Editing an antibody against a MarR family regulator

A lysine at the end of a helix stands out on this MarR family transcriptional regulator. In the starting model, aspartates from an antibody's heavy variable domain (VH) meet its positive charge, while the light variable domain (VL) lies along the helix leading up to it. All structures and binding effects described here come from computation, not from measurement.

The target sequence, which may be one domain of the protein: MRSPTDARLAVLRELARDHVGDITTRMVQQLYVSKFGPGDWHDKARQDLAQLTGEGLLICDDTDPGRRVHRFNHAKGGHVHG

The starting antibody: VH: QVQLQESGPGLVKPSETLSLTCTVSGFSMDTNDWHWVRQAPGKGLEWLGVIYARGATVYNTPFTSRLTISVDTSKNQFSLKLSSVTAADTAVYYCARDFLTYLQHWGQGTLVTVSS VL: EIVLTQSPDFQSVTPKEKVTITCRASQSVSNFLHWYQQKPDQSPKLLIKHASVLVSGIPSRFSGSGSGTDFTLTINSLEAEDAATYYCQQLDYGRVTFGQGTKLEIK

Predicted structure:
Amino acid sequence: MRSPTDARLAVLRELARDHVGDITTRMVQQLYVSKFGPGDWHDKARQDLAQLTGEGLLICDDTDPGRRVHRFNHAKGGHVHG
Amino acid sequence: QVQLQESGPGLVKPSETLSLTCTVSGFSMDTNDWHWVRQAPGKGLEWLGVIYARGATVYNTPFTSRLTISVDTSKNQFSLKLSSVTAADTAVYYCARDFLTYLQHWGQGTLVTVSS
Amino acid sequence: EIVLTQSPDFQSVTPKEKVTITCRASQSVSNFLHWYQQKPDQSPKLLIKHASVLVSGIPSRFSGSGSGTDFTLTINSLEAEDAATYYCQQLDYGRVTFGQGTKLEIK
């Protein structure tokens, strides 16, 4: 059984692989509302994006501190099979 | 490949319970969300409900008193029970997999006819 | 509950024409709006995910656009095999709703 955090990260990994272009905290919040229902997702979305950035799946562009964006890291995130 | 396949009786008598099973291969039951959708002859798609990977269920409002969705992870199956059926419940029933808000994988569908 | 309203309900079309189908949501769904094709006696088949992302294996004549409440599916040069019924779909709190469907027929 997946933990709630593992469930969110699984969804976010798929969004990262599917999505062309920038991924914002707001986009991830909307996805979590759609999948998991109402809640305060802002901090969890930021945490989960930071987690995937730390793993190298995403590249973070935070040159504008009020508008942090992420995108898929093509150099690292293309292989997931065991 | 992920495969979903519906099974169950094709004919159910009015007032009885419609019971279907969807057998899943290619994915673990506890990593995906599993939906039932139906389509009456000549009509559009009607969502019935979902069972989440974590076991919680959400049912479409008209069905909340009659519908039960359950999962058996040891058999890689999830099931639908719809009680007190009438002719209006005659439809093709689909099972489907959701992971990222869209239903990527569908079963082939099974027609259930409610008739005396 | 989010209601999806498609337009038109039916359209009779000639091959090579550009066909546009719209879907309007009663509330914003951001870009989490998806399009399906269904041929007679078949399961629905996903065409477009997240408003505009073409699913692998779907012909490039299909495209999607929109965000928020107003969405469009476009077939940019209709082929005969595109005669089918098309549905939009969203998911909110696990709840799925479909549009009522748009049937395309070949003249």

Numbering is sequential along each chain. Antibody residues carry a VH or VL label, and unlabelled residues belong to the target. The lysine is Lys35, and its partners are VH Asp33 and VH Asp98. Nearby, the CDR-H3 loop covers a mixed surface where hydrophobic Leu15 and Leu31 sit beside acidic Glu14 and Asp18. The starting antibody is the running best until a design outranks it.

The first design is VH Leu100Tyr, at a CDR-H3 leucine that rests against Glu14, Leu15, Asp18 and Leu31. It ranks worse, and the leucine stays. No reliable pose emerges for the variant, so contacts cannot explain the result.

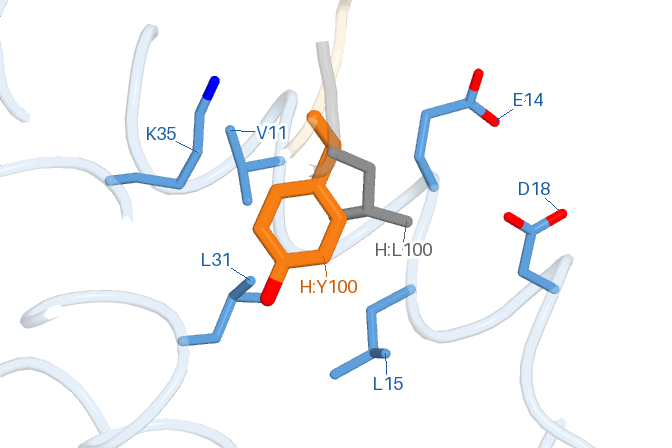
VH Leu100Tyr laid onto the earlier pose, with the old side chain gray, the new one orange, and target residues including Glu14, Leu15 and Leu31 blue. In every panel, a dashed line is a polar contact in that particular model; the discussion ignores those that don't recur across predictions.

Next comes VH Thr31Ser + VL Asn31Ile. The CDR-H1 threonine only grazes Arg2, and the CDR-L1 asparagine hardly reaches His19. The modelled interface improves, making this the running best. The serine remains peripheral, but the isoleucine settles against His19 and Met27. A hydrophobic side chain beside methionine is a plausible source of the gain, though the edits arrive together.

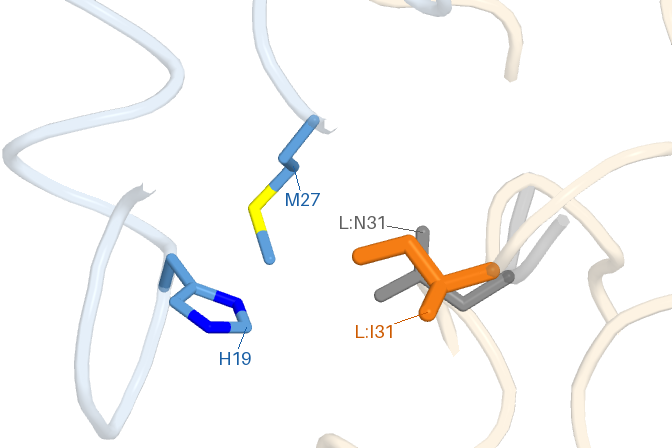
VL Asn31Ile with the target's His19 and Met27.

VH Leu100Ile + VL Phe32Tyr + VL Tyr93Leu spans three loops. The leucine now touches Val11, Glu14, Leu15 and Leu31, and the CDR-L1 phenylalanine covers Met27, Gln30 and Leu31. The CDR-L3 tyrosine lies along Phe36, Gly37 and Pro38, its backbone hydrogen-bonded to that of Ser34. This design ranks worse and is dropped. The new tyrosine bonds to the Met27 backbone, and the isoleucine's backbone to Lys35. However, the isoleucine packs only against Glu14, VL Leu93 keeps only Pro38, and VH Tyr102 loses a hydrogen bond to Asp18. These losses probably outweigh the new bonds.

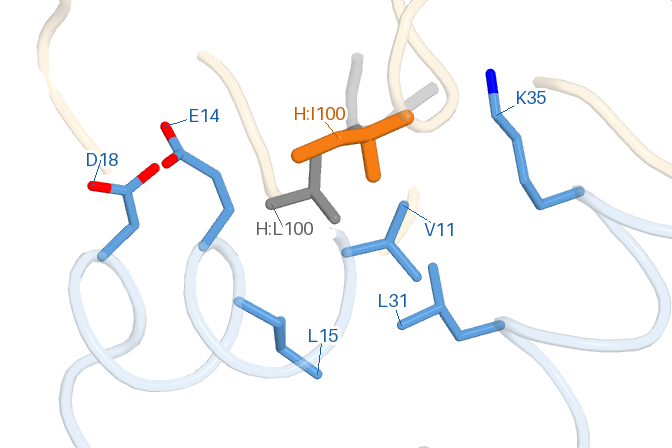
VH Leu100Ile with target residues including Val11, Glu14, Leu15 and Leu31.

VH Leu100Tyr returns, now on the running best, where the leucine meets Val11, Glu14, Leu15 and Leu31. It ranks better and is carried forward. The tyrosine lies against Val11 and Glu14 and bonds to Lys35 through its backbone, while VH Tyr102 switches its hydrogen bond from Asp18 to Glu14. The same edit has now gone both ways, which suggests that the fit of this ring depends on how the rest of the antibody sits.

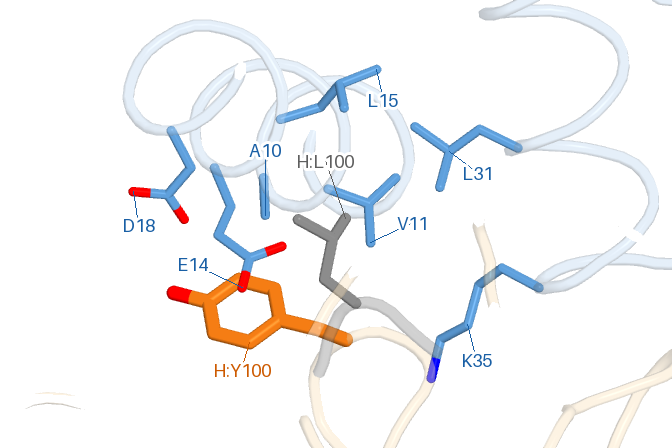
VH Leu100Tyr with target residues including Val11, Glu14 and Lys35.

VH Asp98Glu + VL Lys49Asn edits charged residues. The CDR-H3 aspartate forms a salt bridge with Lys35, and the framework lysine pairs with Glu14 and Asp18. The design ranks far worse and is discarded. It has no dependable pose to inspect. Removing a positive charge beside an acidic patch could be costly, but the longer glutamate may also fit poorly.

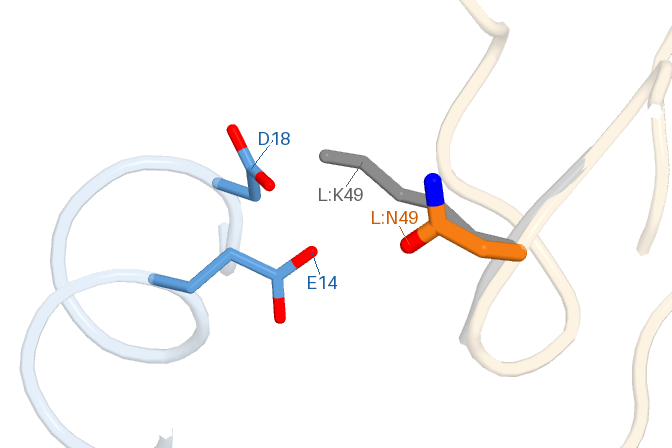
VL Lys49Asn laid onto the earlier pose, beside the target's Glu14 and Asp18.

In VH Asp30Asn + VH Arg54Ser + VL Tyr93His, both old VH residues touch Met1, the aspartate also bonding to its backbone. The tyrosine contacts Ser34, Phe36 and Gly37. The ranking is about the same, so the running best stands. The asparagine still touches Met1 without the bond, the serine lets go, and the histidine keeps the Ser34 backbone bond while meeting Val33, Gly37 and Pro38. The Met1 contacts may matter little, or gains and losses may cancel.

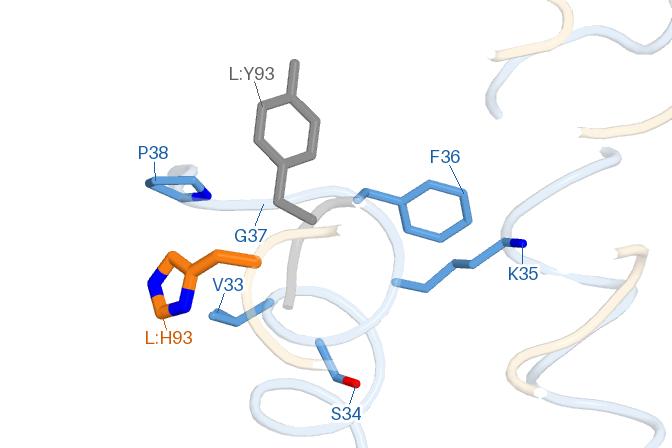
VL Tyr93His with the target stretch from Val33 to Pro38.

VL Phe32Tyr + VL Val53Thr + VL Tyr93Leu replaces the phenylalanine lying on Leu15, Gln30 and Leu31, a CDR-L2 valine against Asp18, and that same CDR-L3 tyrosine. The result ranks far worse, and none of it is kept. The antibody cannot be placed with confidence. Hydroxyl groups added at packed positions can be costly to bury, but no single edit can be blamed.

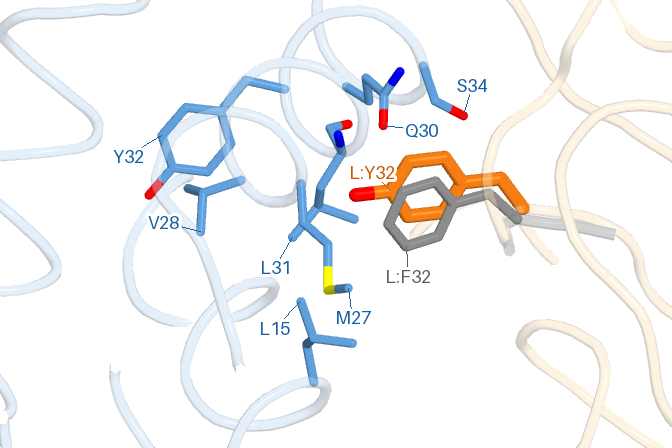
VL Phe32Tyr laid onto the earlier pose, with target residues including Leu15, Met27, Gln30 and Leu31.

VL Leu91Gly alters a CDR-L3 leucine that leans on Lys35 and bonds to Ser34 through its backbone. This edit ranks far worse and is rejected. The pose is uncertain, but glycine removes the side chain and frees the backbone, so it may loosen the loop that holds Ser34.

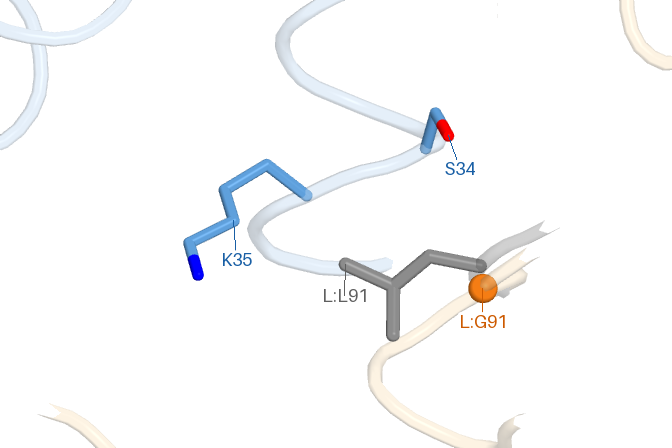
VL Leu91Gly with the target's Ser34 and Lys35.

VH Tyr52Phe takes the hydroxyl off a CDR-H2 residue with no consistent target contact. The modelled interface improves, and the edit joins the running best. The phenylalanine makes no lasting contact either. Elsewhere, VH Tyr100 gains Leu15 and Leu31, while some CDR-H3 contacts with Lys35 disappear. The effect is probably indirect, perhaps a shift in how neighbouring loops sit.

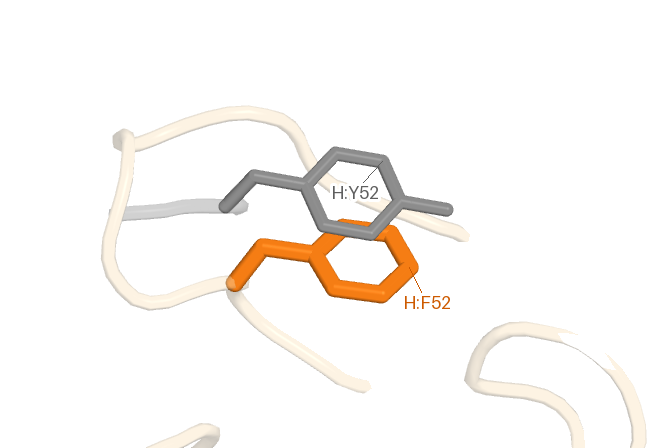
VH Tyr52Phe, with no target residue close enough to draw.

VL Phe32Val puts a smaller hydrophobic residue where the ring meets Leu15, Gln30 and Leu31. The ranking hardly moves, and the phenylalanine stays. Valine touches Leu31 and Ser34, and CDR-H3 regains contacts with Lys35, which may offset the lost packing. An aromatic ring does not appear essential here.

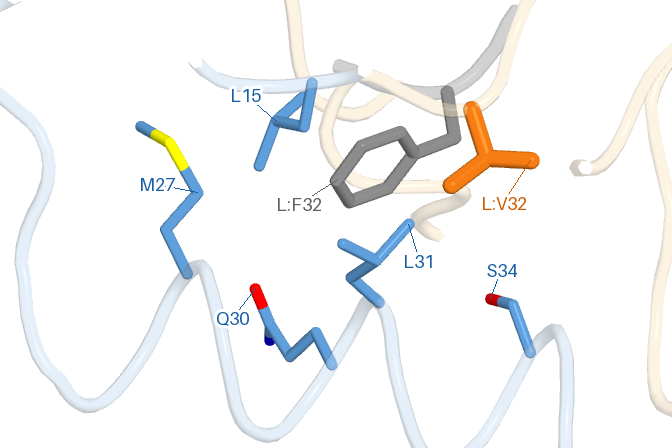
VL Phe32Val with target residues including Leu15, Leu31 and Ser34.

The next design is VH Tyr100Leu + VL His50Thr + VL Tyr93Ser. The VH tyrosine covers Val11, Glu14, Leu15 and Leu31, with a backbone bond to Lys35. The CDR-L2 histidine touches Leu15, Asp18 and His19, and the VL tyrosine meets Ser34, Phe36 and Gly37. The modelled interface deteriorates, leaving the running best unchanged. Leucine retains most of the packing, but threonine falls out of contact, and serine bonds to the Val33 and Ser34 backbones without covering the loop beyond. Reduced VL packing is a likely cost.

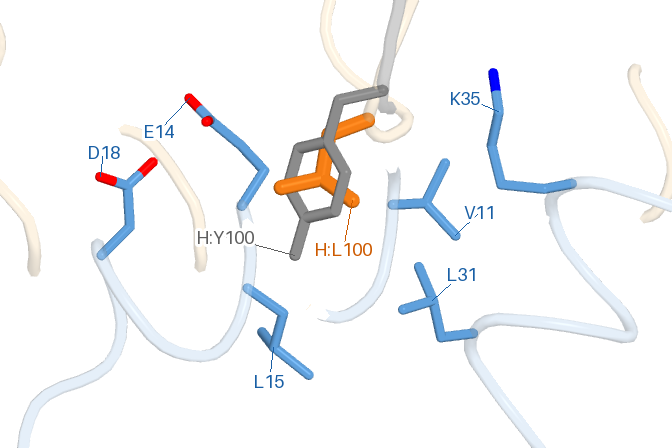
VH Tyr100Leu with target residues including Val11, Glu14 and Leu31.

VH Tyr100Leu + VL Asp92Asn + VL Tyr93Leu changes the same two tyrosines, along with a CDR-L3 aspartate that just brushes Ser34. This combination ranks better and becomes the running best. VH Leu100 packs against the residues the tyrosine covered, and the asparagine hydrogen-bonds to Ser34. VL Leu93 keeps its backbone bond and rests on Val33, Gly37 and Pro38. A closer CDR-L3 fit may explain the gain, although both leucine edits also appear in lower-ranked designs and the asparagine is not tested alone.

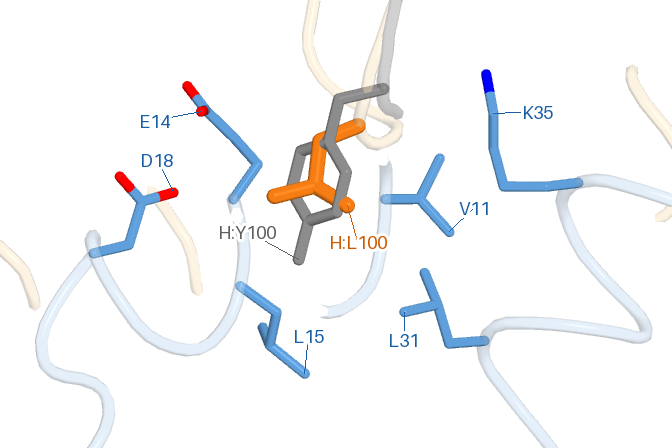
VH Tyr100Leu with target residues including Val11, Leu15 and Lys35.

VH Ser31Ile + VH Phe52Tyr + VL Ile31Ser changes VH residues that skim Arg2 and Lys35 respectively, and the isoleucine now lying on Val20 and Met27. It ranks far worse and is set aside. VH Ile31 gains packing against Arg2 and the tyrosine stays marginal, but VL Ser31 loses hold of the target and VL Asn92 loses its Ser34 bond. Uncovering the hydrophobic patch probably contributes.

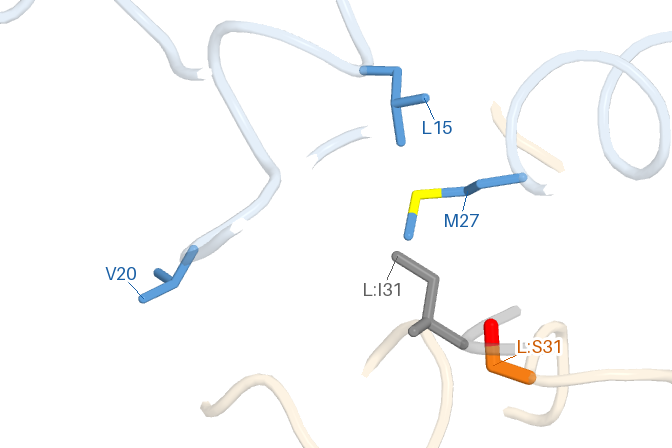
VL Ile31Ser with the target's Leu15, Val20 and Met27.

VH Ser31Thr restores the original residue where serine lightly touches Arg2. The design ranks worse, so serine remains. Threonine presses more closely on Arg2, and VL Phe32 gains Leu15, so the contacts do not explain the decline. More contact does not guarantee a better rank.

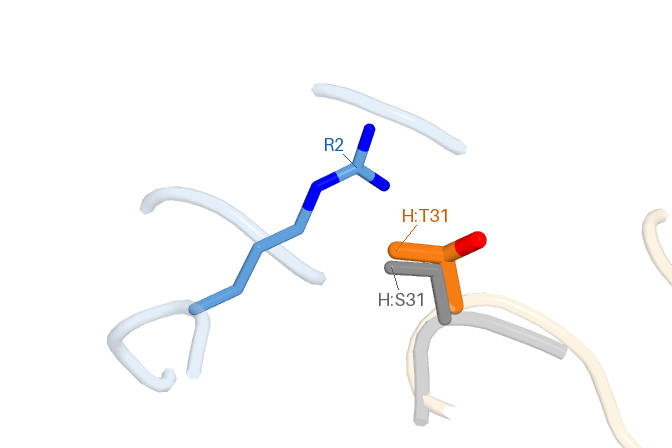
VH Ser31Thr with the target's Arg2.

VH Tyr102Asp replaces the CDR-H3 tyrosine that, in the running best, hydrogen-bonds to Asp18. The modelled interface deteriorates sharply, and the tyrosine is retained. Aspartate makes no stable contact. It is probably too short to stand in for tyrosine, and it brings negative charge toward an already acidic surface.

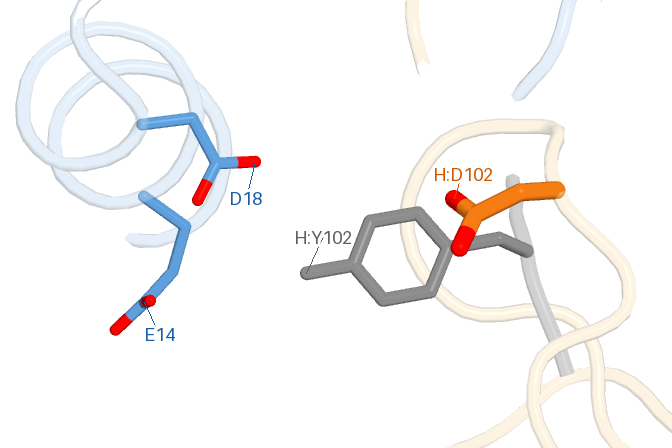
VH Tyr102Asp with the target's Glu14 and Asp18.

In VL Ile31Ser + VL Val53Thr + VL Leu93Tyr, the old isoleucine covers Val20 and Met27, the valine touches Val20, and the leucine sits on Val33, Gly37 and Pro38. This design ranks far worse and is not kept. Serine and threonine scarcely reach the target, tyrosine shifts to Phe36 and Gly37, and the VL Asn92 bond to Ser34 disappears. Both designs containing VL Ser31 fare badly, consistent with a preference for hydrophobic cover around Val20 and Met27.

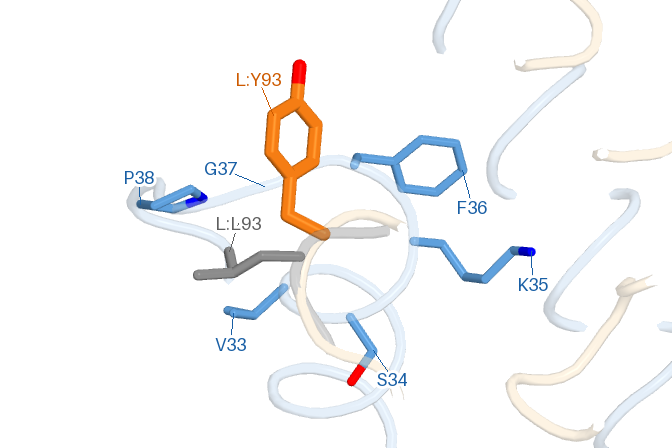
VL Leu93Tyr with the target stretch from Val33 to Pro38.

VL Ser30Gly + VL Leu91Ile edits a CDR-L1 serine against Gln30 and the leucine that touches Ser34 and bonds to it through its backbone. The pair ranks far worse, so the running best holds. No trustworthy pose results. Isoleucine branches close to the backbone and may distort CDR-L3, while glycine may loosen CDR-L1.

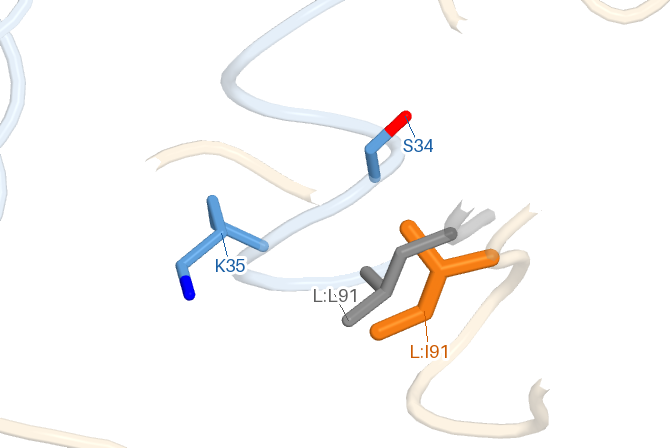
VL Leu91Ile with the target's Ser34 and Lys35.

VH Asp98Ser + VL Ser30Asn + VL Val55Gln replaces an aspartate paired with Lys35, the serine against Gln30, and a CDR-L2 valine without regular target contact. The design ranks better and takes over as the running best. Asparagine reaches both Met27 and Gln30, while glutamine stays out of contact. VH Ser98 gives up the salt bridge, but Lys35 retains VH Asp33 and gains a bond to the VH Leu100 backbone. The new contacts may compensate, though the edits' contributions cannot be separated.

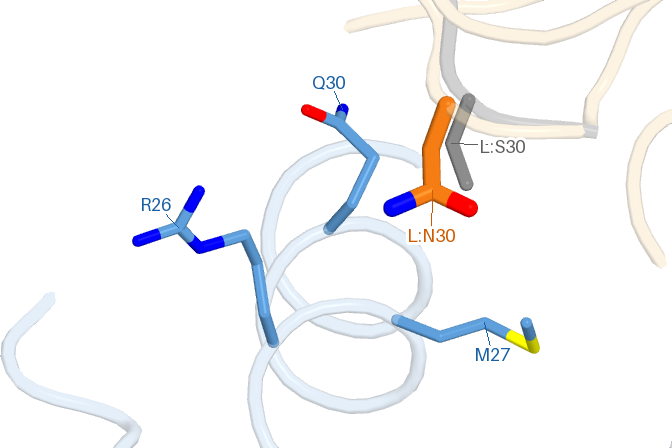
VL Ser30Asn with the target's Arg26, Met27 and Gln30.

That design is the best overall, ranking far better than the start with a confidently predicted interface. It carries VH Thr31Ser + Tyr52Phe + Asp98Ser and VL Ser30Asn + Asn31Ile + Val55Gln + Asp92Asn + Tyr93Leu.

Its sequence: VH: QVQLQESGPGLVKPSETLSLTCTVSGFSMDSNDWHWVRQAPGKGLEWLGVIFARGATVYNTPFTSRLTISVDTSKNQFSLKLSSVTAADTAVYYCARSFLTYLQHWGQGTLVTVSS VL: EIVLTQSPDFQSVTPKEKVTITCRASQSVNIFLHWYQQKPDQSPKLLIKHASVLQSGIPSRFSGSGSGTDFTLTINSLEAEDAATYYCQQLNLGRVTFGQGTKLEIK

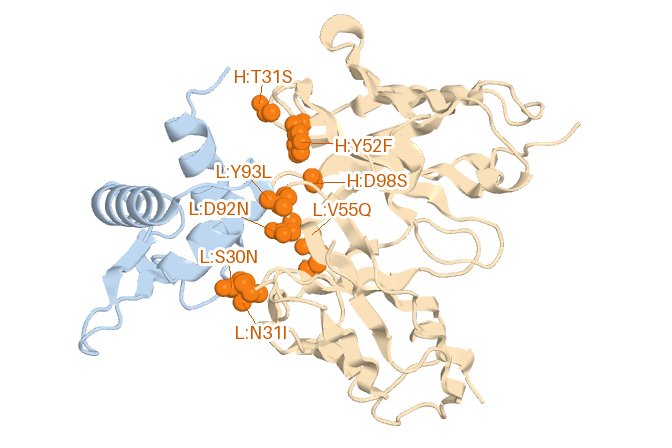
The whole final complex, with the target pale blue, the antibody pale orange, and side chains that differ from the start as orange spheres.

Against this target, the predictions favor hydrophobic cover over the helices and the loop between them. VH Phe99 and VH Leu100 cover the face from Ala10 to Leu15, VL Phe32 lies over Leu31, and VL Ile31 and VL Val53 share the patch at Val20 and Met27. There is some latitude: VH position 100 accepts leucine or tyrosine depending on its surroundings, and VL position 32 tolerates valine. At the margins, serine at VH position 31 and phenylalanine at VH position 52 are preferred, for reasons the contacts leave unclear.

They also favor well-placed polar partners. Asp18 is met by the positive charge of VL Lys49 and by hydrogen bonds from VH Tyr102 and VL His50. Lys35 pairs with VH Asp33 and the CDR-H3 backbone, and can do without an acid at VH position 98 in the final combination. Ser34 is held by the backbone of VL Leu91, VL Leu93 and VL Gly94, and by the neutral VL Asn92. The changes to avoid, by these predictions, are aspartate at VH position 102, replacement of VL Leu91 and, on the weaker evidence of combined edits, loss of VL Lys49, tyrosine at VL position 32, and small polar side chains in place of the hydrophobic ones facing Val20 and Met27.